Computed effects of side-chain replacements on a three-helix minibinder for a dinitrogenase cofactor biosynthesis domain

The binder covers two neighbouring helical stretches of its target, a dinitrogenase iron-molybdenum cofactor biosynthesis domain-containing protein from Thermoplasmata. One stretch, Pro74 to Asn82, presents Met78 near its centre, flanked by Ser75, Arg79 and His81. The other, Met112 to Asn120, offers Phe115, Ala116 and Gly119 alongside the acidic residues Asp113 and Glu117. Structures and binding outcomes alike are computed by a structure prediction model, not measured.

Target sequence: MKVCIPCESPGGPDAAIATPFEETGVLDYYDVHPDGMFEHTSQMRNCGEATCSDPVDAIVGRKVEVVIVTSLSPSSLMRFHNEGVKVLVTDNPSVRATLDLLASGKLQELTMDRFAELGNNKR

The starting minibinder has 72 residues. In its modelled complex, Phe8, Leu11, Val12 and Ala15 of helix 1, Phe22 of helix 2 and Leu57 of helix 3 surround the Pro74 to Asn82 stretch. Asp16, in the loop after helix 1, hydrogen-bonds to Ser75. Further along helix 3, Arg55 and Lys59 form salt bridges with target Asp113 and Glu117, while Leu60 and Leu63 cover the nonpolar patch around Phe115. This design is the first baseline.

Starting binder sequence: NRELDRLFRRLVRAADTDARAFERTFDELDRAYNRLDRAGEASRSWRRFMHRNRRGLRKLAELLRDIAEANN

In silico complex, binder last:
């Protein structure tokens, strides 16, 4: 399974996941296997606000199956769904812990319905 | 389905900034999709997208409208 995890610099399994997704410093890419093993396959660093590429376009161009976030804007969610990238939500800010949850099948998909419901229930 | 693609891009731009534009654009998109679907001209990808997301997008439009009204 090809996965992107937007996270804080410097990235890697010991980093925190970006909150919100749009302020990500690093895009880490993993191959996650059914047995729970994962391999960090590549990394893209965000280049700063003034010159940075749109992280949604970067992720879509990398052809990942899944992106994992803590939160994101409505526009980013719509764009991922339109491009066929599955969005999973995690409550755990640790990249390593989140990869373990993914491998255990414990992360929920963030659908447009669920996003709207969570917006009504925030706080 | 270039009309649908154009309307969707406009919808995305409105999603973070303009709740009324989002709602109007969604209504326009929904009407355009229904016309194409009734004519048998809606693409397979657009039929799948609308099947999965039409209800969620309508709820989102309502949420954004309610947030904008609360801020007035």
């Amino acid at each position: 399974m090809k996965v992107c995890i937007p996270c804080e610099s410097p990235g890697g399994p010991d980093a925190a996941i970006a909150t919100p997704f749009e302020e990500t410093g690093v895009l880490d890419y993993y191959d996650v296997h059914p047995d729970g093993m994962f391999e960090h396959t590549s990394q893209m660093r965000n280049c700063g606000e003034a010159t940075c590429s749109d992280p949604v376009d970067a992720i879509v161009g990398r052809k990942v199956e899944v992106v994992i976030v803590t939160s994101l804007s409505p526009s980013s969610l719509m764009r991922f769904h339109n491009e066929g990238v599955k969005v999973l939500v995690t409550d755990n800010p640790s990249v390593r812990a989140t990869l373990d949850l993914l491998a255990s099948g414990k992360l929920q998909e963030l659908t447009m319905d669920r996003f709207a419901e969570l917006g009504n229930n925030k706080r | 389905n270039r009309e649908l693609d154009r309307l969707f891009r406009r919808l995305v731009r409105a999603a973070d900034t303009d709740a009324r534009a989002f709602e109007r654009t969604f209504d326009e998109l929904d009407r355009a999709y229904n016309r194409l679907d009734r004519a048998g001209e809606a693409s397979r990808s657009w039929r799948r997208f609308m099947h999965r997301n039409r209800r969620g997008l309508r709820k989102l439009a309502e949420l954004l409208r309610d947030i904008a009204e609360a801020n007035n």

1. Binding to the target after p.Ala15Val/p.Phe22Leu/p.Lys59Glu: strongly reduced, tentatively, by prediction. The baseline stands. Ala15 rests on target Pro74 and Ser75, Phe22 on Met78, and Lys59 pairs with Glu117. The variant's placement is too uncertain to read new contacts. Glu59 would set negative charge against negative charge, a likely contributor, though the three replacements are not separated.

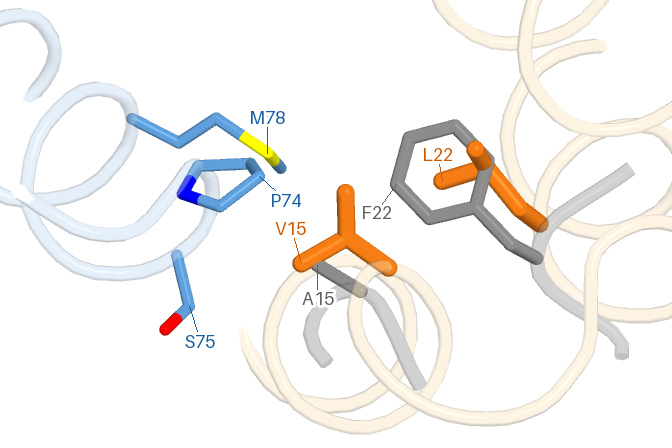
Close-up of p.Ala15Val and p.Phe22Leu near target Pro74, Ser75 and Met78, with the old side chains gray, the new ones orange and the target residues blue. These views use one predicted model apiece and draw its polar contacts as dashes; the discussion ignores those that don't recur across predictions.

2. Following p.Leu11Ile/p.Leu57Glu, binding to the target is predicted to be greatly reduced, and the baseline is kept. Leu11 and Leu57 both lie against target Met78. No reliable arrangement is modelled for the variant. A charged Glu57 is probably a poor partner for nonpolar Met78, whereas Leu11Ile is a milder change; their shares remain unknown.

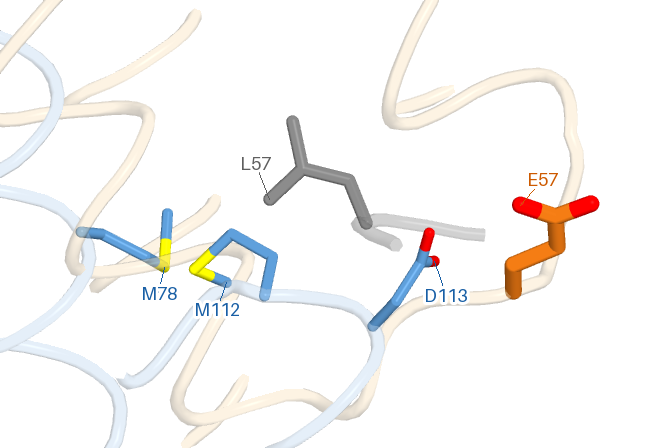
Close-up of p.Leu57Glu, laid onto the earlier design's pose, with target Met78, Met112 and Asp113.

3. Per the model, p.Phe8Ser/p.Gly56Ser probably impairs recognition of the target severely. The baseline is unchanged. Phe8 covers target Met78 and Asn82, and the backbone of Gly56 hydrogen-bonds to Asp113. The variant's contacts cannot be read with confidence. Small, polar Ser8 likely gives up much of the nonpolar cover over Met78, but Gly56Ser may contribute as well.

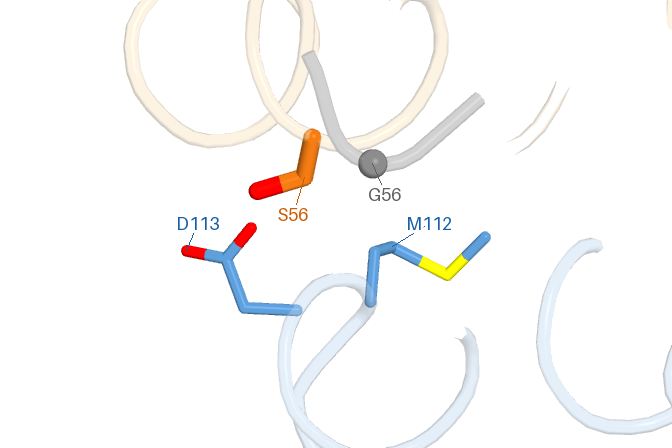
Close-up of p.Gly56Ser beside target Met112 and Asp113.

4. Binding to the target after p.Phe8Ser/p.Asp16Glu: again strongly reduced, tentatively, in the prediction. The baseline remains. Asp16 hydrogen-bonds to both the backbone and the side chain of target Ser75. Glu16 keeps the negative charge but is longer, which may not suit the same contact. The model settles on no dependable placement, and Phe8Ser could account for some or all of the loss.

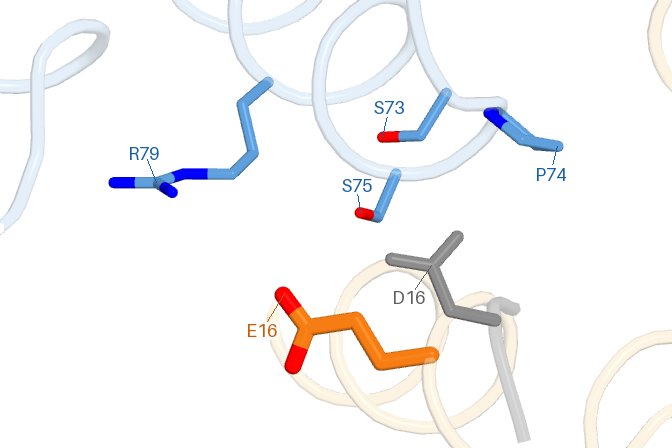
Close-up of p.Asp16Glu with target Ser73, Pro74, Ser75 and Arg79.

5. Following p.Asp16Asn/p.Arg55Lys, binding to the target is predicted to be reduced, and neither replacement is carried forward. Asp16 serves Ser75, while Arg55 forms a salt bridge with target Asp113. Asn16 is polar but uncharged; Lys55 retains the positive charge in a different shape. With the variant's pose unresolved, losing the charge at position 16 is only one plausible cause.

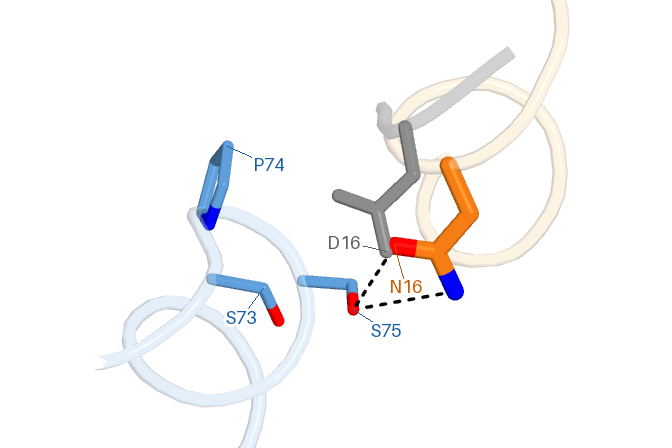
Close-up of p.Asp16Asn with target Ser73, Pro74 and Ser75.

6. Per the model, p.Leu11Ile/p.Phe22Ile probably impairs recognition of the target, so the baseline holds. Both original side chains pack against Met78. Both replacements stay nonpolar, but Ile22 lacks the broad aromatic ring of Phe22, which may leave Met78 less well covered. The new contacts are not predicted clearly enough to test this, and Leu11Ile is not isolated.

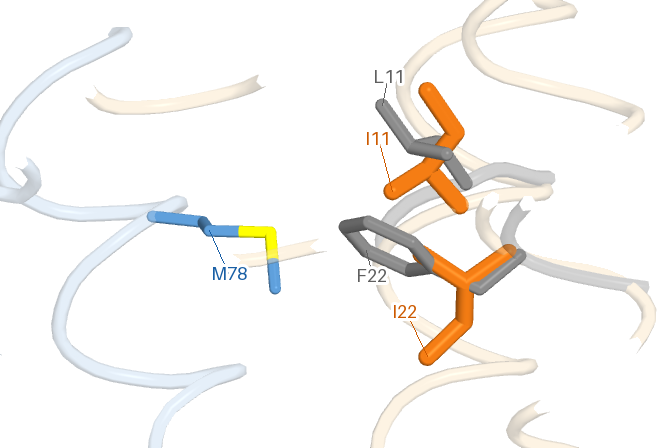
Close-up of p.Leu11Ile and p.Phe22Ile around target Met78.

7. Binding to the target after p.Lys59Ala/p.Leu60Ile: improved, tentatively, by prediction. Both replacements enter the baseline. Ala59 gives up the salt bridge with target Glu117 and only grazes Ala116. Ile60 keeps its hold on Phe115 but exchanges Pro74 for Met112. Nonpolar contact with Met112 may offset the lost charge pairing, although the pair cannot be divided into separate effects.

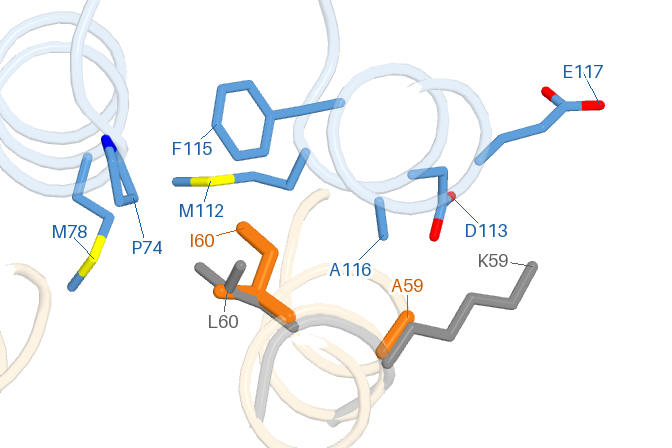
Close-up of p.Leu60Ile and p.Lys59Ala with target Pro74, Met78, Met112, Asp113, Phe115, Ala116 and Glu117.

8. Following p.Arg2Ala/p.Leu7Ile/p.Glu62Lys, binding to the target is predicted to be enhanced, and all three replacements join the baseline. Positions 2 and 7 in helix 1 and position 62 in helix 3 have no steady target contact before or after. The contacts therefore do not explain the gain.

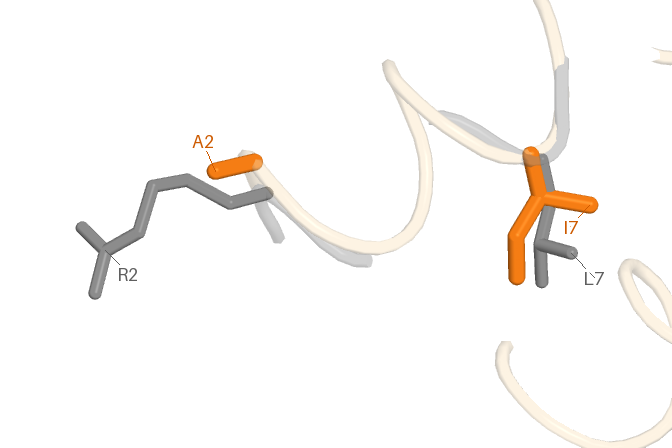
Close-up of p.Arg2Ala and p.Leu7Ile, where no target residue is close enough to be drawn.

9. Per the model, p.Ile7Leu/p.Ile60Leu, which restores the starting residues at both positions, probably impairs recognition of the target. The baseline keeps Ile7 and Ile60. Leu60 meets target Pro74, Met78 and Phe115, where Ile60 meets Met112 and Phe115; position 7 stays clear of the target. Leu60 touches more residues, so contact number does not account for the loss.

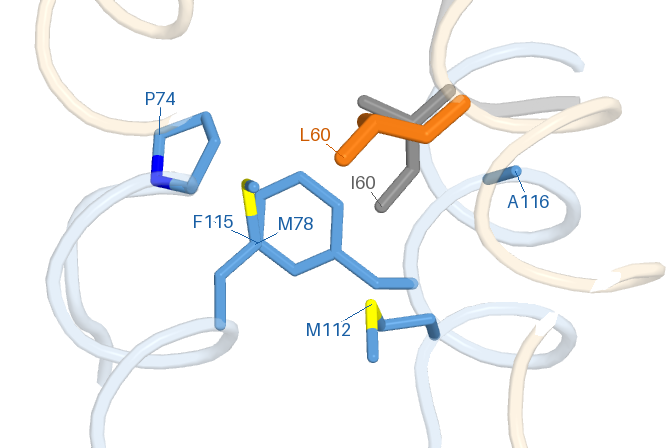
Close-up of p.Ile60Leu with target Pro74, Met78, Met112, Phe115 and Ala116.

10. Binding to the target after p.Asn34Thr/p.Glu41Arg/p.Arg54Lys: about unchanged, tentatively, by prediction. None is carried forward. Position 34 lies in helix 2, 41 in a loop and 54 in helix 3, and none makes steady target contact with either residue. The neutral result fits that absence.

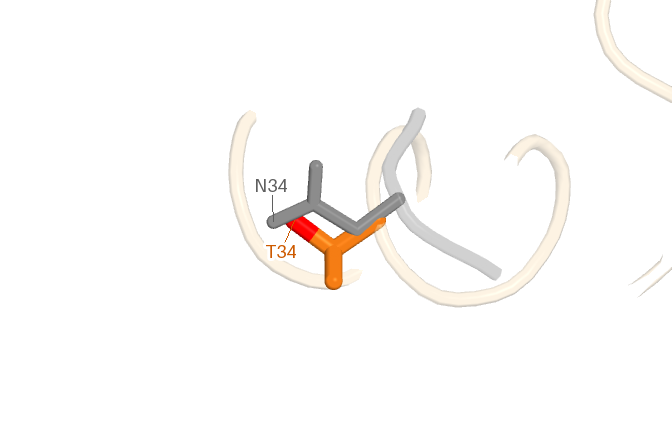
Close-up of p.Asn34Thr, where no target residue is close enough to be drawn.

11. Following p.Tyr33Ser/p.Glu41Arg, binding to the target is predicted to be enhanced, and both replacements are added to the baseline. Neither position, one in helix 2 and the other in a loop, steadily contacts the target. Glu41Arg also appears in the preceding neutral variant, which hints at a role for Ser33 without proving it. The contacts offer no explanation.

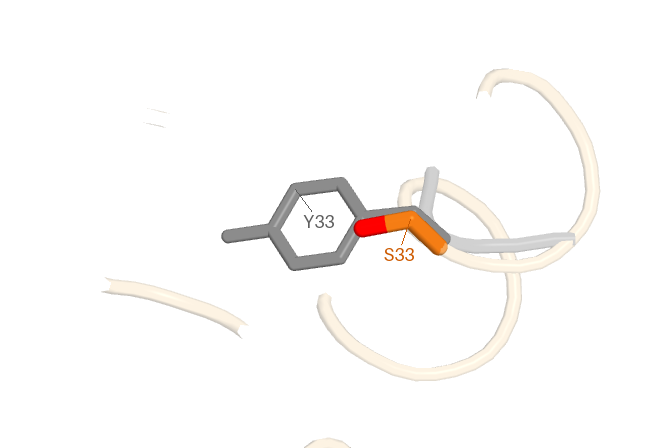
Close-up of p.Tyr33Ser, where no target residue is close enough to be drawn.

12. Per the model, p.Ala61Val/p.Leu64Gln probably enhances recognition of the target, and both replacements are retained. Val61, like Ala61, makes no steady target contact. Gln64 now brushes Pro74, and the unchanged Ala15 gains contact with Met78. These small shifts may help, but they do not show which replacement matters.

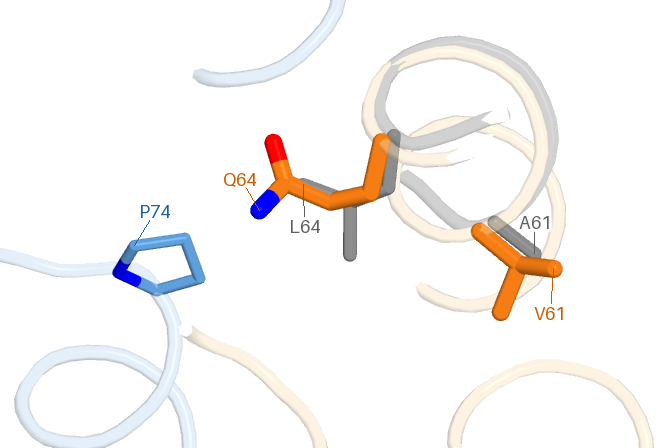
Close-up of p.Leu64Gln and p.Ala61Val near target Pro74.

13. Binding to the target after p.Phe22Tyr/p.Leu57Phe: strongly reduced, tentatively, in the prediction. The baseline stays put. Tyr22 still packs against Met78, and Phe57 still meets Met78 and Met112. Nearby, Val12 gains Met78 while Ala15 loses it. The added polarity at 22 or bulk at 57 may fit poorly, but the largely preserved contacts do not explain so large a drop.

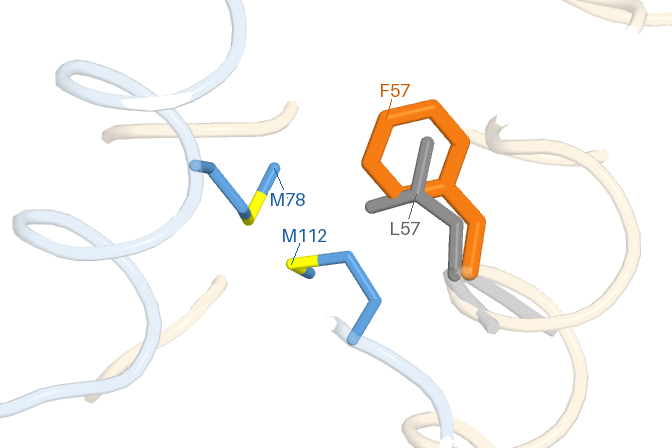
Close-up of p.Leu57Phe with target Met78 and Met112.

14. Following p.Asp16Asn/p.Asn53Phe, binding to the target is predicted to be greatly reduced, and the baseline is retained. There, Asp16 hydrogen-bonds to Ser73 and Ser75, and Asn53 packs against Met112. Asn16 again removes a negative charge, while Phe53 is much larger than Asn. Either could be responsible; the variant's own contacts are not dependable.

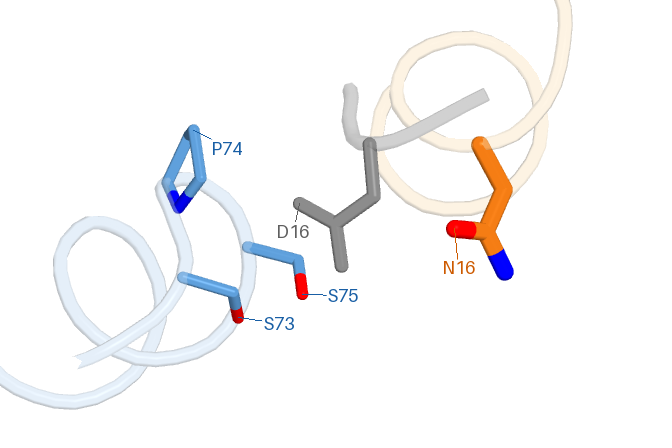
Close-up of p.Asp16Asn, laid onto the earlier design's pose, with target Ser73, Pro74 and Ser75.

15. Per the model, p.Leu57Trp/p.Ala70Tyr probably impairs recognition of the target severely, leaving the baseline as it is. Leu57 fits against target Met78 and Met112, and Ala70 merely skims Arg123. Both replacements introduce large aromatic groups, and Trp57 may be too bulky for its place between the two methionines. No trustworthy pose separates the two effects.

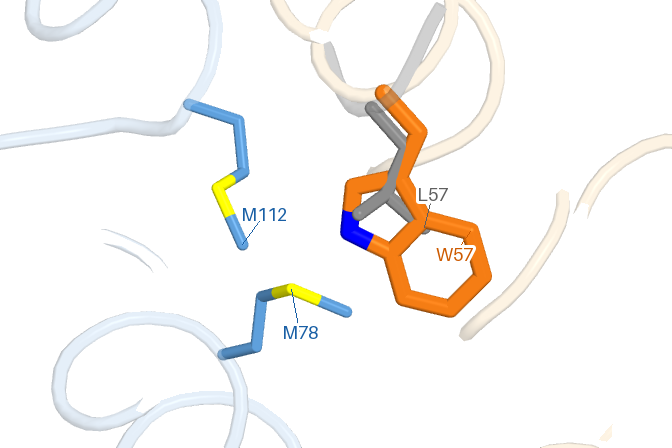
Close-up of p.Leu57Trp with target Met78 and Met112.

16. Binding to the target after p.Gly56Ile/p.Asp66Gly: strongly reduced, tentatively, by prediction. Neither replacement is adopted. Gly56 sits lightly against target Met112 and Asp113, and the backbone of Asp66 hydrogen-bonds to Arg123. Ile56 adds bulk at a close approach, a plausible cause, but Asp66Gly may also matter and the new pose is uncertain.

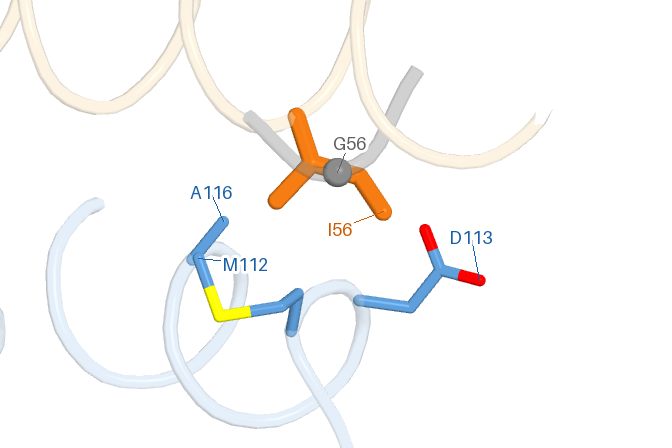
Close-up of p.Gly56Ile with target Met112, Asp113 and Ala116.

The overall best design is the baseline established by p.Ala61Val/p.Leu64Gln. It also carries p.Arg2Ala, p.Leu7Ile, p.Tyr33Ser, p.Glu41Arg, p.Lys59Ala, p.Leu60Ile and p.Glu62Lys, and its predicted binding is far better than that of the starting design.

Final binder sequence: NAELDRIFRRLVRAADTDARAFERTFDELDRASNRLDRAGRASRSWRRFMHRNRRGLRAIVKLQRDIAEANN

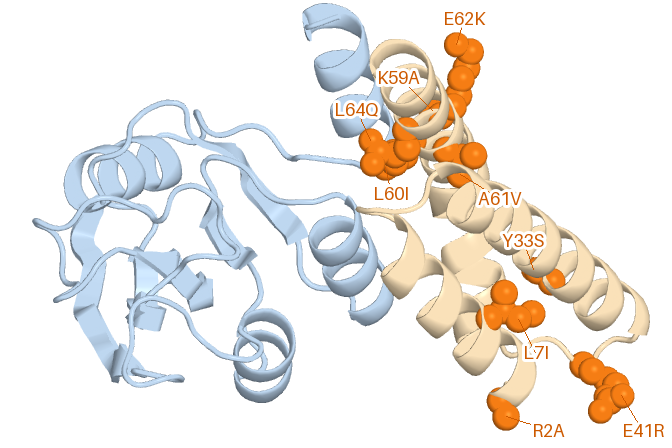
The whole final complex, with the target pale blue, the binder pale orange and the side chains that differ from the start shown as orange spheres.

What this target wants from a binder, as far as the predictions go, is a nonpolar surface centred on Met78 and extending to Met112 and Phe115. They favor Phe8, Leu11 and Phe22 around Met78: every replacement tried there scores lower, though always alongside another change. Leu57 suits the space by Met78 and Met112; charged Glu and the larger Phe and Trp all accompany large predicted losses. At position 60, Ile is favored over Leu, with doubt because other positions change too.

Polar groups belong at specific places. Asp16 is best kept for the target's Ser73 and Ser75, since neither Glu nor Asn matches it in any combination tried. Arg55 opposite Asp113 and the small Gly56 beside it are also sensible to keep, on less certain evidence. The salt bridge from Lys59 to Glu117 appears dispensable when Ala59 is paired with Ile60, but an acidic residue facing Glu117 is best avoided. Finally, positions away from the target can still shift the prediction, for reasons that the contacts do not reveal.